Editing a minibinder against ribonuclease HI

The target is ribonuclease HI from Methanomassiliicoccales.

Target sequence: MGLITYDIPESMKFQLFTDGGSRGNPGDSAYAYIIRDQEGREIASGSNYLGVMTNNEAEYHGLLAGLKEVQSRGGTEVEVFMDSELVIKQLKGQYRVKAANLAPLNKEAVDILSGMRTAKVTHVRREHEVIVKADALVNWTLDQHNLARQLRR

Starting binder: SKALREAFKRKVQREFSDFSKAIEDFAQMIEGNDNASEEDKKIHKELSKELKEMRKAFREFIKLLD

Predicted structure:
């Protein structure tokens, strides 16, 4: 009797690009994520206003939002790309995370990544084509927030 | 013009965010390094104090562009 075997669909492995920014650090903050399949096609994106926080907090929130979207899409393998060298090094365990505002965010991100069948985190330069797009979404989100605030006057 | 002030405001906010992030990242790497020297820990505390004052001044600077 033969066994039916399945190839794991390539759509279960994703590239996740995230960015977060703060105007003033701390200041008005937002994040963005962009998810690509293995062929490099964008299959999802998102952005949101976060309120007032630091740049590194915004970076972690973007990472968490993106990881949760990968999970919701059934992703079991992920490669994460970020412009933040600090966050990447913290995810790799190269530095302990003692800052009270970052430690719980780091723990949650590490927990999600450790639950993946495979997970890789990669630092990329801010000029990376997809990071430029994520940065544009962050700035657009902040601009929309600022415009809405001005119109309420 | 208000459009020029808003464009300039965004630029300087971006530059200050990058500058202050570099200081914070250095401080976080020192704090998270069990082998950090006492000199590094002292520098970390002094940089954090100076950054606090710079943020205060930067907030007042930004108010001029509103």

Every structure and effect on binding described here is a computed estimate, and none has been measured.

Would dropping F16H/R55F from the panel mean missing a better predicted binder than the template, the best design so far? Binder F16, in the first helix, grazes target G24, while binder R55, in the second, hydrogen-bonds to the target's N25 backbone and rests on P26. No, predicted binding falls sharply, and no reliable pose emerges. Phenylalanine cannot make arginine's hydrogen bond, and histidine may pack less well than F16, but either edit could be responsible.

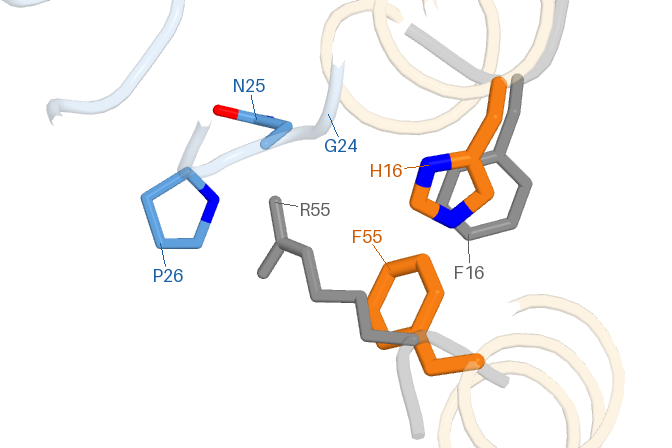
R55F and F16H near target G24, N25 and P26, with old side chains gray, new ones orange and target residues blue. Here and below, any dashes link polar atoms that lie close in one sampled model; the discussion ignores those that don't recur across predictions.

Briefly, what is S17H/E31D expected to do to binding? In the first helix, S17 hydrogen-bonds to the backbone of target S22 and G24, and E31 leans on target K98. It impairs it severely, leaving no trustworthy pose. A histidine ring may not fit where a small hydroxyl meets the target backbone, though the shortening at 31 could also contribute.

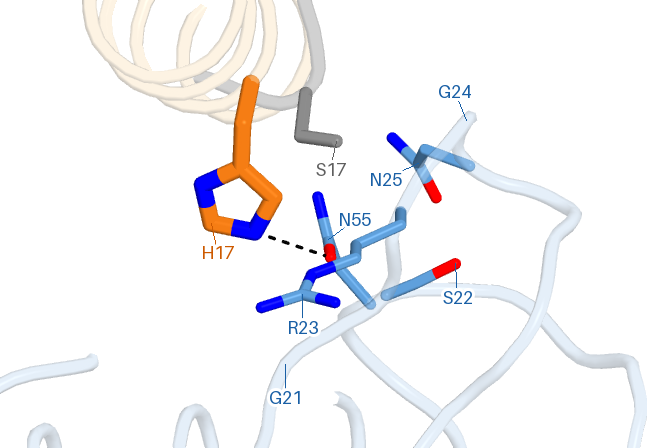
S17H beside target G21 through N25, and N55.

True or false: D25N/R55F is predicted to favor binding. Binder D25, in the first helix, hydrogen-bonds to target N56 and touches L86, while R55 holds target N25 and P26. False; it strongly disfavors it, and the binder cannot be placed with confidence. R55F has now appeared in two such collapses, which makes it a suspect, but never on its own.

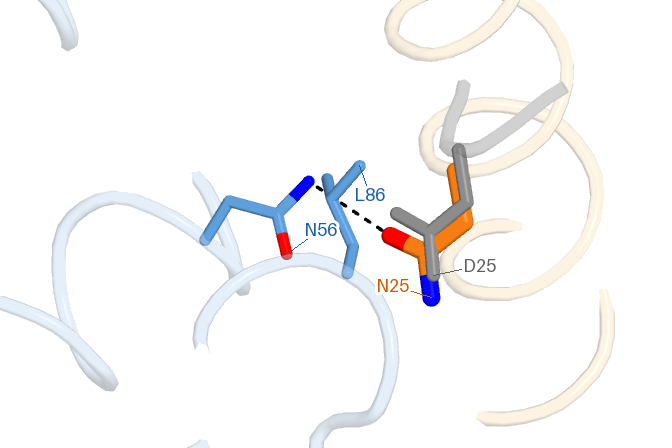
D25N with target N56 and L86.

Is Q28D/F58W tolerated without loss of predicted affinity? Q28, in the first helix, lies against target L86, and F58, in the second, just brushes target G24. No, affinity is lost. D28 still touches L86, W58 finds no lasting contact, and binder E31 and R55 slip off target K98 and P26. A short, charged side chain probably suits a leucine neighbor poorly, although the larger ring may share the blame.

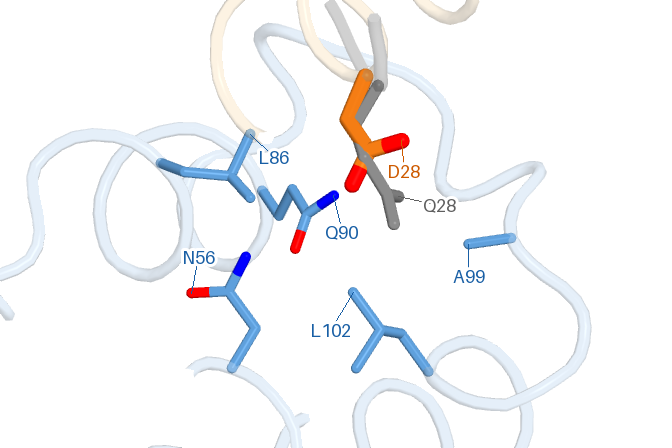
Q28D among target N56, L86, Q90, A99 and L102.

Would skipping E15D mean missing a better binder? E15 sits in the first helix and has no persistent contact with the target. No, it is predicted to bind about the same. D15 makes no contact either, and keeping the charge at a position outside the interface presumably changes little.

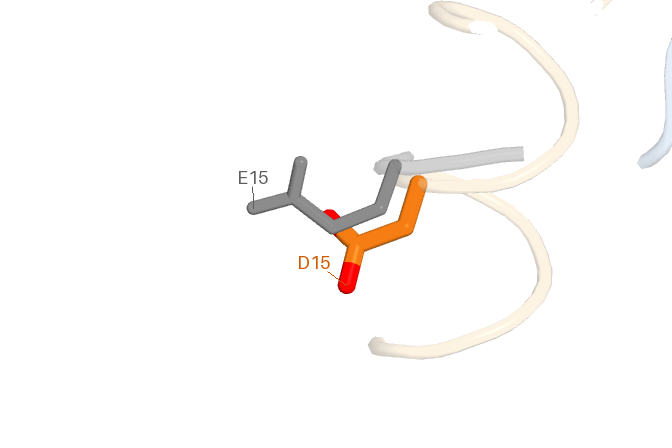
E15D, with no target residue near enough to draw.

How does E6K/S20K affect modelled binding? Along the first helix, E6 skims target N146 and Q150, and S20 hydrogen-bonds to target N25. Badly: it drops steeply, with no dependable pose. Lysine may be too long for serine's place beside N25, but the charge reversal at 6 cannot be ruled out.

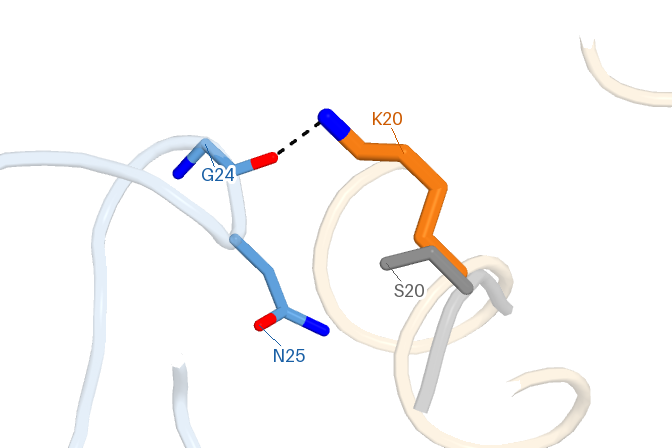
S20K next to target G24 and N25.

True or false: G32A should favor binding in the model. G32 ends the first helix, its backbone hydrogen-bonded to that of target R96. False; it disfavors binding. A32 packs against target Y95, but the backbone bond is gone, as is binder E31's contact with target K98. Even a methyl group seems enough to spoil the close approach that glycine allows.

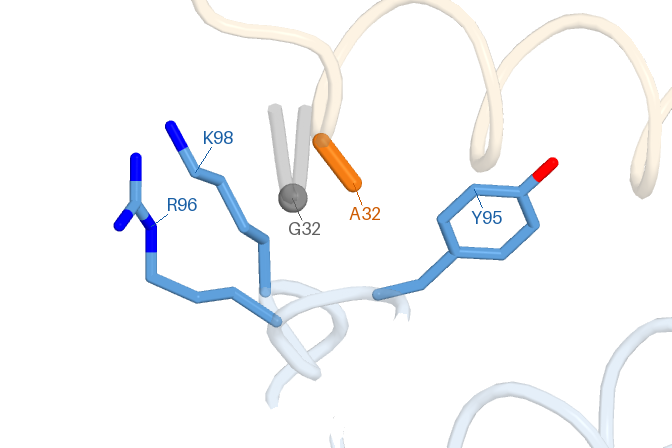
G32A beside target Y95, R96 and K98.

Does predicted affinity survive Q13E? Q13, in the first helix, rests against target R23. Yes, it is essentially unchanged. E13 packs there too, while binder E31 loses touch with target K98. The new negative charge forms no salt bridge with R23, so glutamate seems merely to stand in for the similarly shaped glutamine.

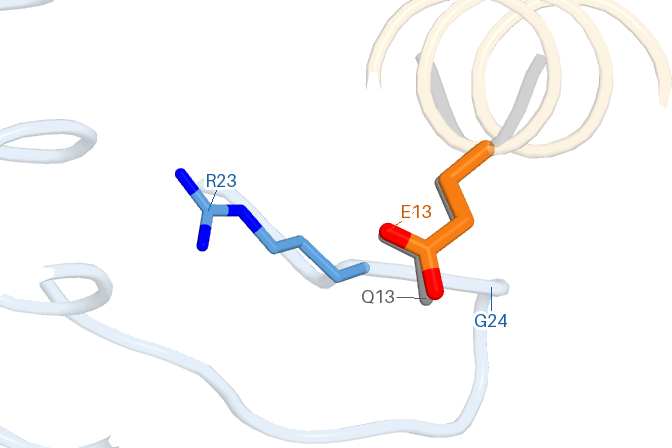
Q13E with target R23 and G24.

Would a panel without K21Q/E31S be missing a better binder? K21, midway along the first helix, touches target N55 and hydrogen-bonds to N56, while E31 lies on target K98. No, expected binding is about level. Q21 hydrogen-bonds to both asparagines, and S31 only grazes K98. Either neither edit matters much or their effects cancel.

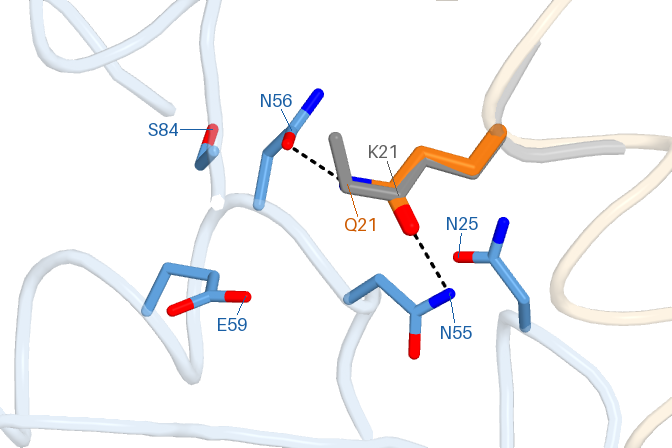
K21Q among target N25, N55, N56, E59 and S84.

In short, what does Q28Y do to predicted binding? The binder's glutamine packs against target L86 alone. It improves it, and this design becomes the template. Y28 keeps L86 and also reaches target A99 and L102. The aromatic ring probably covers a nonpolar patch that neither glutamine nor the shorter aspartate can span.

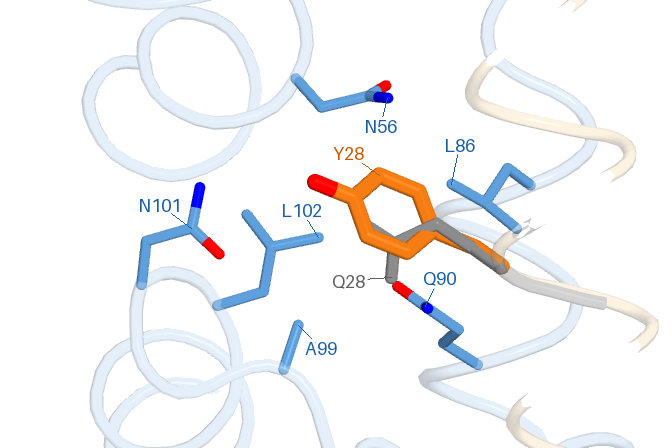
Q28Y among target N56, L86, Q90, A99, N101 and L102.

True or false: relative to the new template, I30V/N33D is expected to favor binding. I30, late in the first helix, has no regular target contact, and N33, in the following loop, only brushes target Y95. True, and both edits are carried forward. D33 settles against Y95, V30 stays out of contact, and binder E31 leaves target K98. The pair may seat the helix end and loop better, but these small contact changes do not really explain the gain.

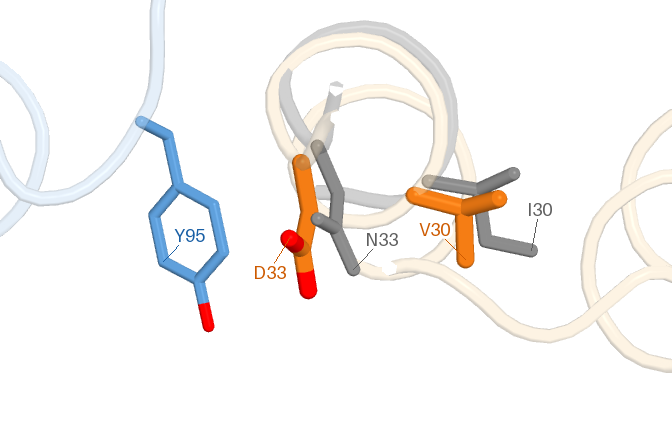
N33D and I30V, with target Y95.

Can the binder take R10W/A27L without losing computed affinity? In the first helix, R10 forms a salt bridge with target D143 but also presses against the like-charged target R23, while A27 makes no stable target contact. Yes, affinity even improves, and both edits join the template. W10 packs on target R23, L142 and N146 and hydrogen-bonds to D143, and the backbone of binder Q13 gains a bond to target G24. Binder D18 loses its salt bridge to target R126, and binder R14 moves next to R23. Trading a repelled charge for a broad ring is a plausible explanation, though L27, still out of contact, could help by stabilizing the helix.

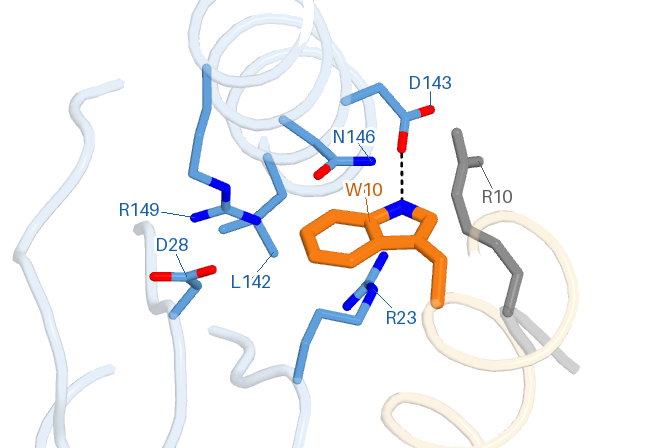
R10W among target R23, D28, L142, D143, N146 and R149.

Would leaving out K21E/D34E cost us a better binder? In this template K21 rests on target N55, and D34, in the loop, barely reaches target R96. No, predicted binding is much the same, so the template stands. E21 hydrogen-bonds to N55 but sits near the negative target E59, while E34 forms a salt bridge with R96. Repulsion and attraction may offset each other.

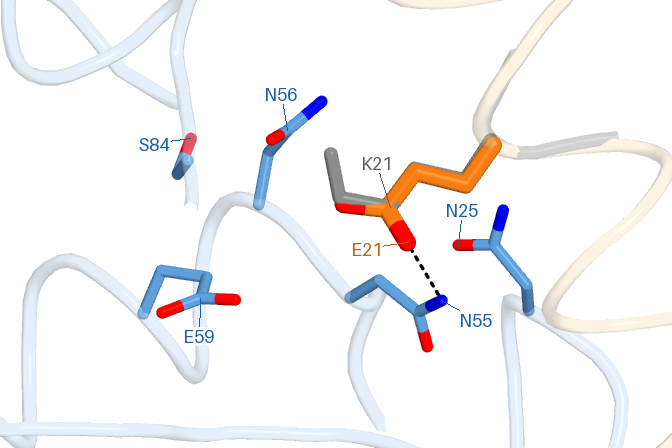
K21E among target N25, N55, N56, E59 and S84.

Briefly, what is the forecast for binding with D25F? Binder D25 still hydrogen-bonds to target N56 and touches L86. It is impaired. F25 packs against target E85 and L86 but cannot make the hydrogen bond, and binder M29 and W10 lose contact with target E85 and L142, respectively. Extra nonpolar surface apparently does not make up for the aspartate's polar fit.

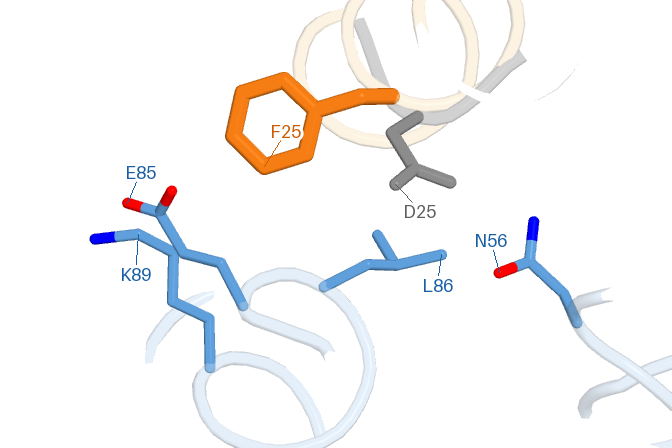
D25F with target N56, E85, L86 and K89.

True or false: the model has R14P/D25S favoring binding. R14, within the first helix, lies against the like-charged target R23, and D25 bonds to target N56 and touches L86. False; binding is heavily disfavored. P14 still touches R23, and S25 keeps L86 but loses the N56 bond. Proline lacks the backbone hydrogen a helix needs, so distortion may add to the cost of that lost bond.

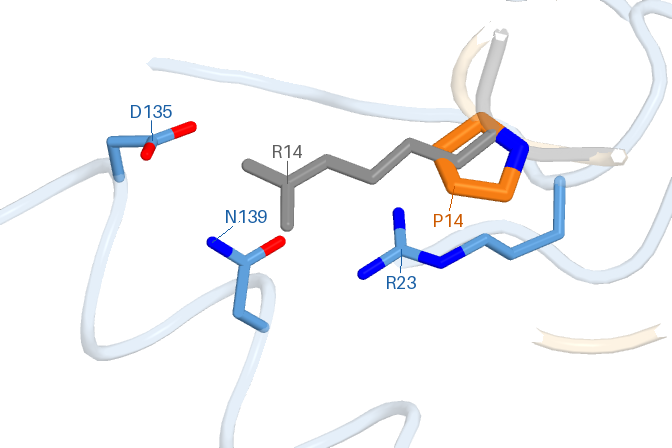
R14P with target R23, D135 and N139.

Is S17A/R55A tolerated, as far as predicted affinity goes? Binder S17 now hydrogen-bonds to the backbone of target S22, G24 and N25, and binder R55 bonds to N25 and rests on P26. No, affinity declines. A17 merely packs on G24, and A55 falls out of contact. Both edits strip hydrogen bonds from one target loop, the likely cause, though their shares cannot be separated.

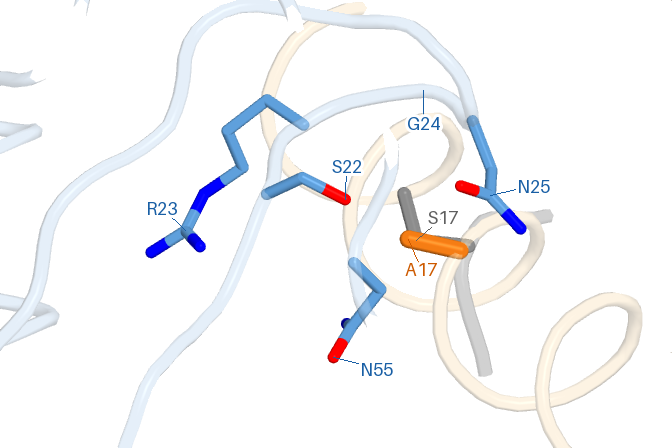
S17A beside target S22 through N25, and N55.

If E6S/S17N were dropped, would a better binder go with it? E6 only skims target Q150, while S17 holds three target backbone positions. No, binding is predicted to weaken. S6 makes no lasting contact, and N17 keeps only the bond to target S22 while packing on N25. Binder W10 loses target L142 and D143, and binder Q13 its bond to target G24. The larger asparagine may shift the helix, though E6S could play a part.

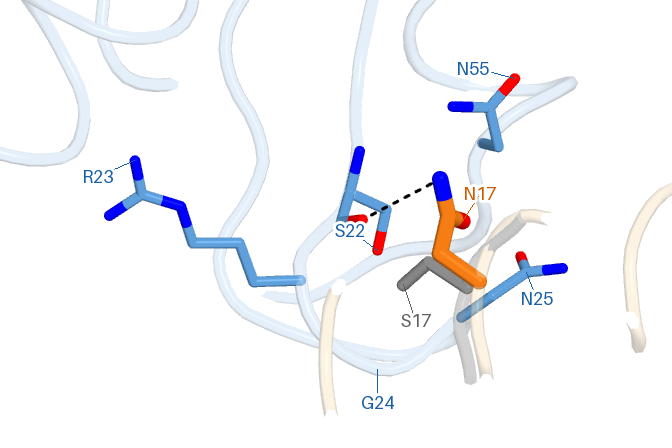
S17N beside target S22 through N25, and N55.

Put briefly, how does D25G/G32Q bear on expected binding? D25 engages target N56 and L86, and G32 pairs backbone to backbone with target R96. It impairs it greatly, and no credible pose remains. Glycine at 25 removes a hydrogen-bonding side chain and may loosen the helix, while glutamine adds bulk where even alanine fares worse.

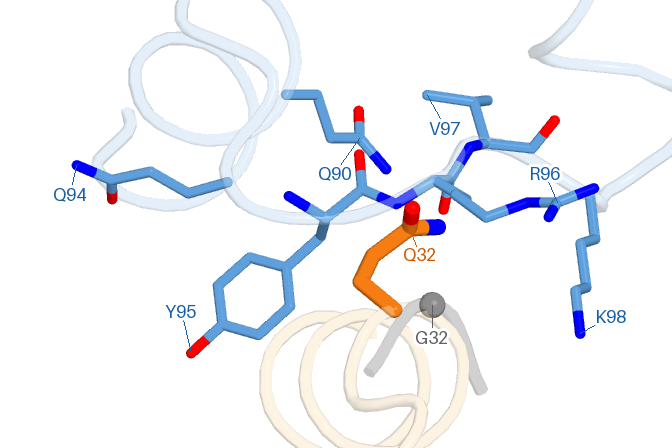
G32Q, laid onto the earlier design's pose, near target Q90 and Q94 through K98.

The best design overall carries R10W/A27L/Q28Y/I30V/N33D. It has a confidently modelled interface and is predicted to bind far better than the starting binder.

Final binder: SKALREAFKWKVQREFSDFSKAIEDFLYMVEGDDNASEEDKKIHKELSKELKEMRKAFREFIKLLD

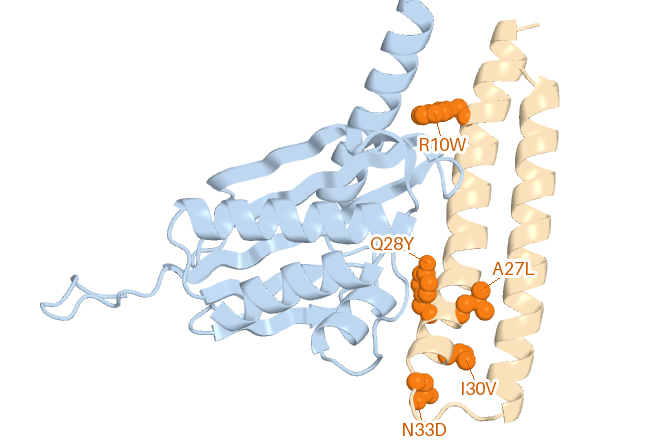
The whole final complex, with the target pale blue, the binder pale orange and side chains that differ from the start as orange spheres.

What, then, does this target want? The predictions favor one long helix with aromatic side chains toward either end: tyrosine at binder 28 over target L86, A99 and L102, and probably tryptophan at 10 against target R23, L142 and N146. Between them they favor small polar side chains, with serine at 17 and 20 for the target's S22 to N25 loop and aspartate at 25 for target N56. Glycine at 32 lets the backbone meet target R96, methionine at 29 and aspartate at 33 lie against target Y95, and arginine at 55 holds target N25 and P26 from the second helix. Of these, only 25, 28 and 32 have been edited alone, so the rest are less certain.

Positions 13, 15 and 21 appear to accept the polar swaps tried. The predictions argue against adding a side chain at 32 or replacing D25 and, more tentatively, against bulk at 17 or 20, removing R55, or putting proline inside the binding helix.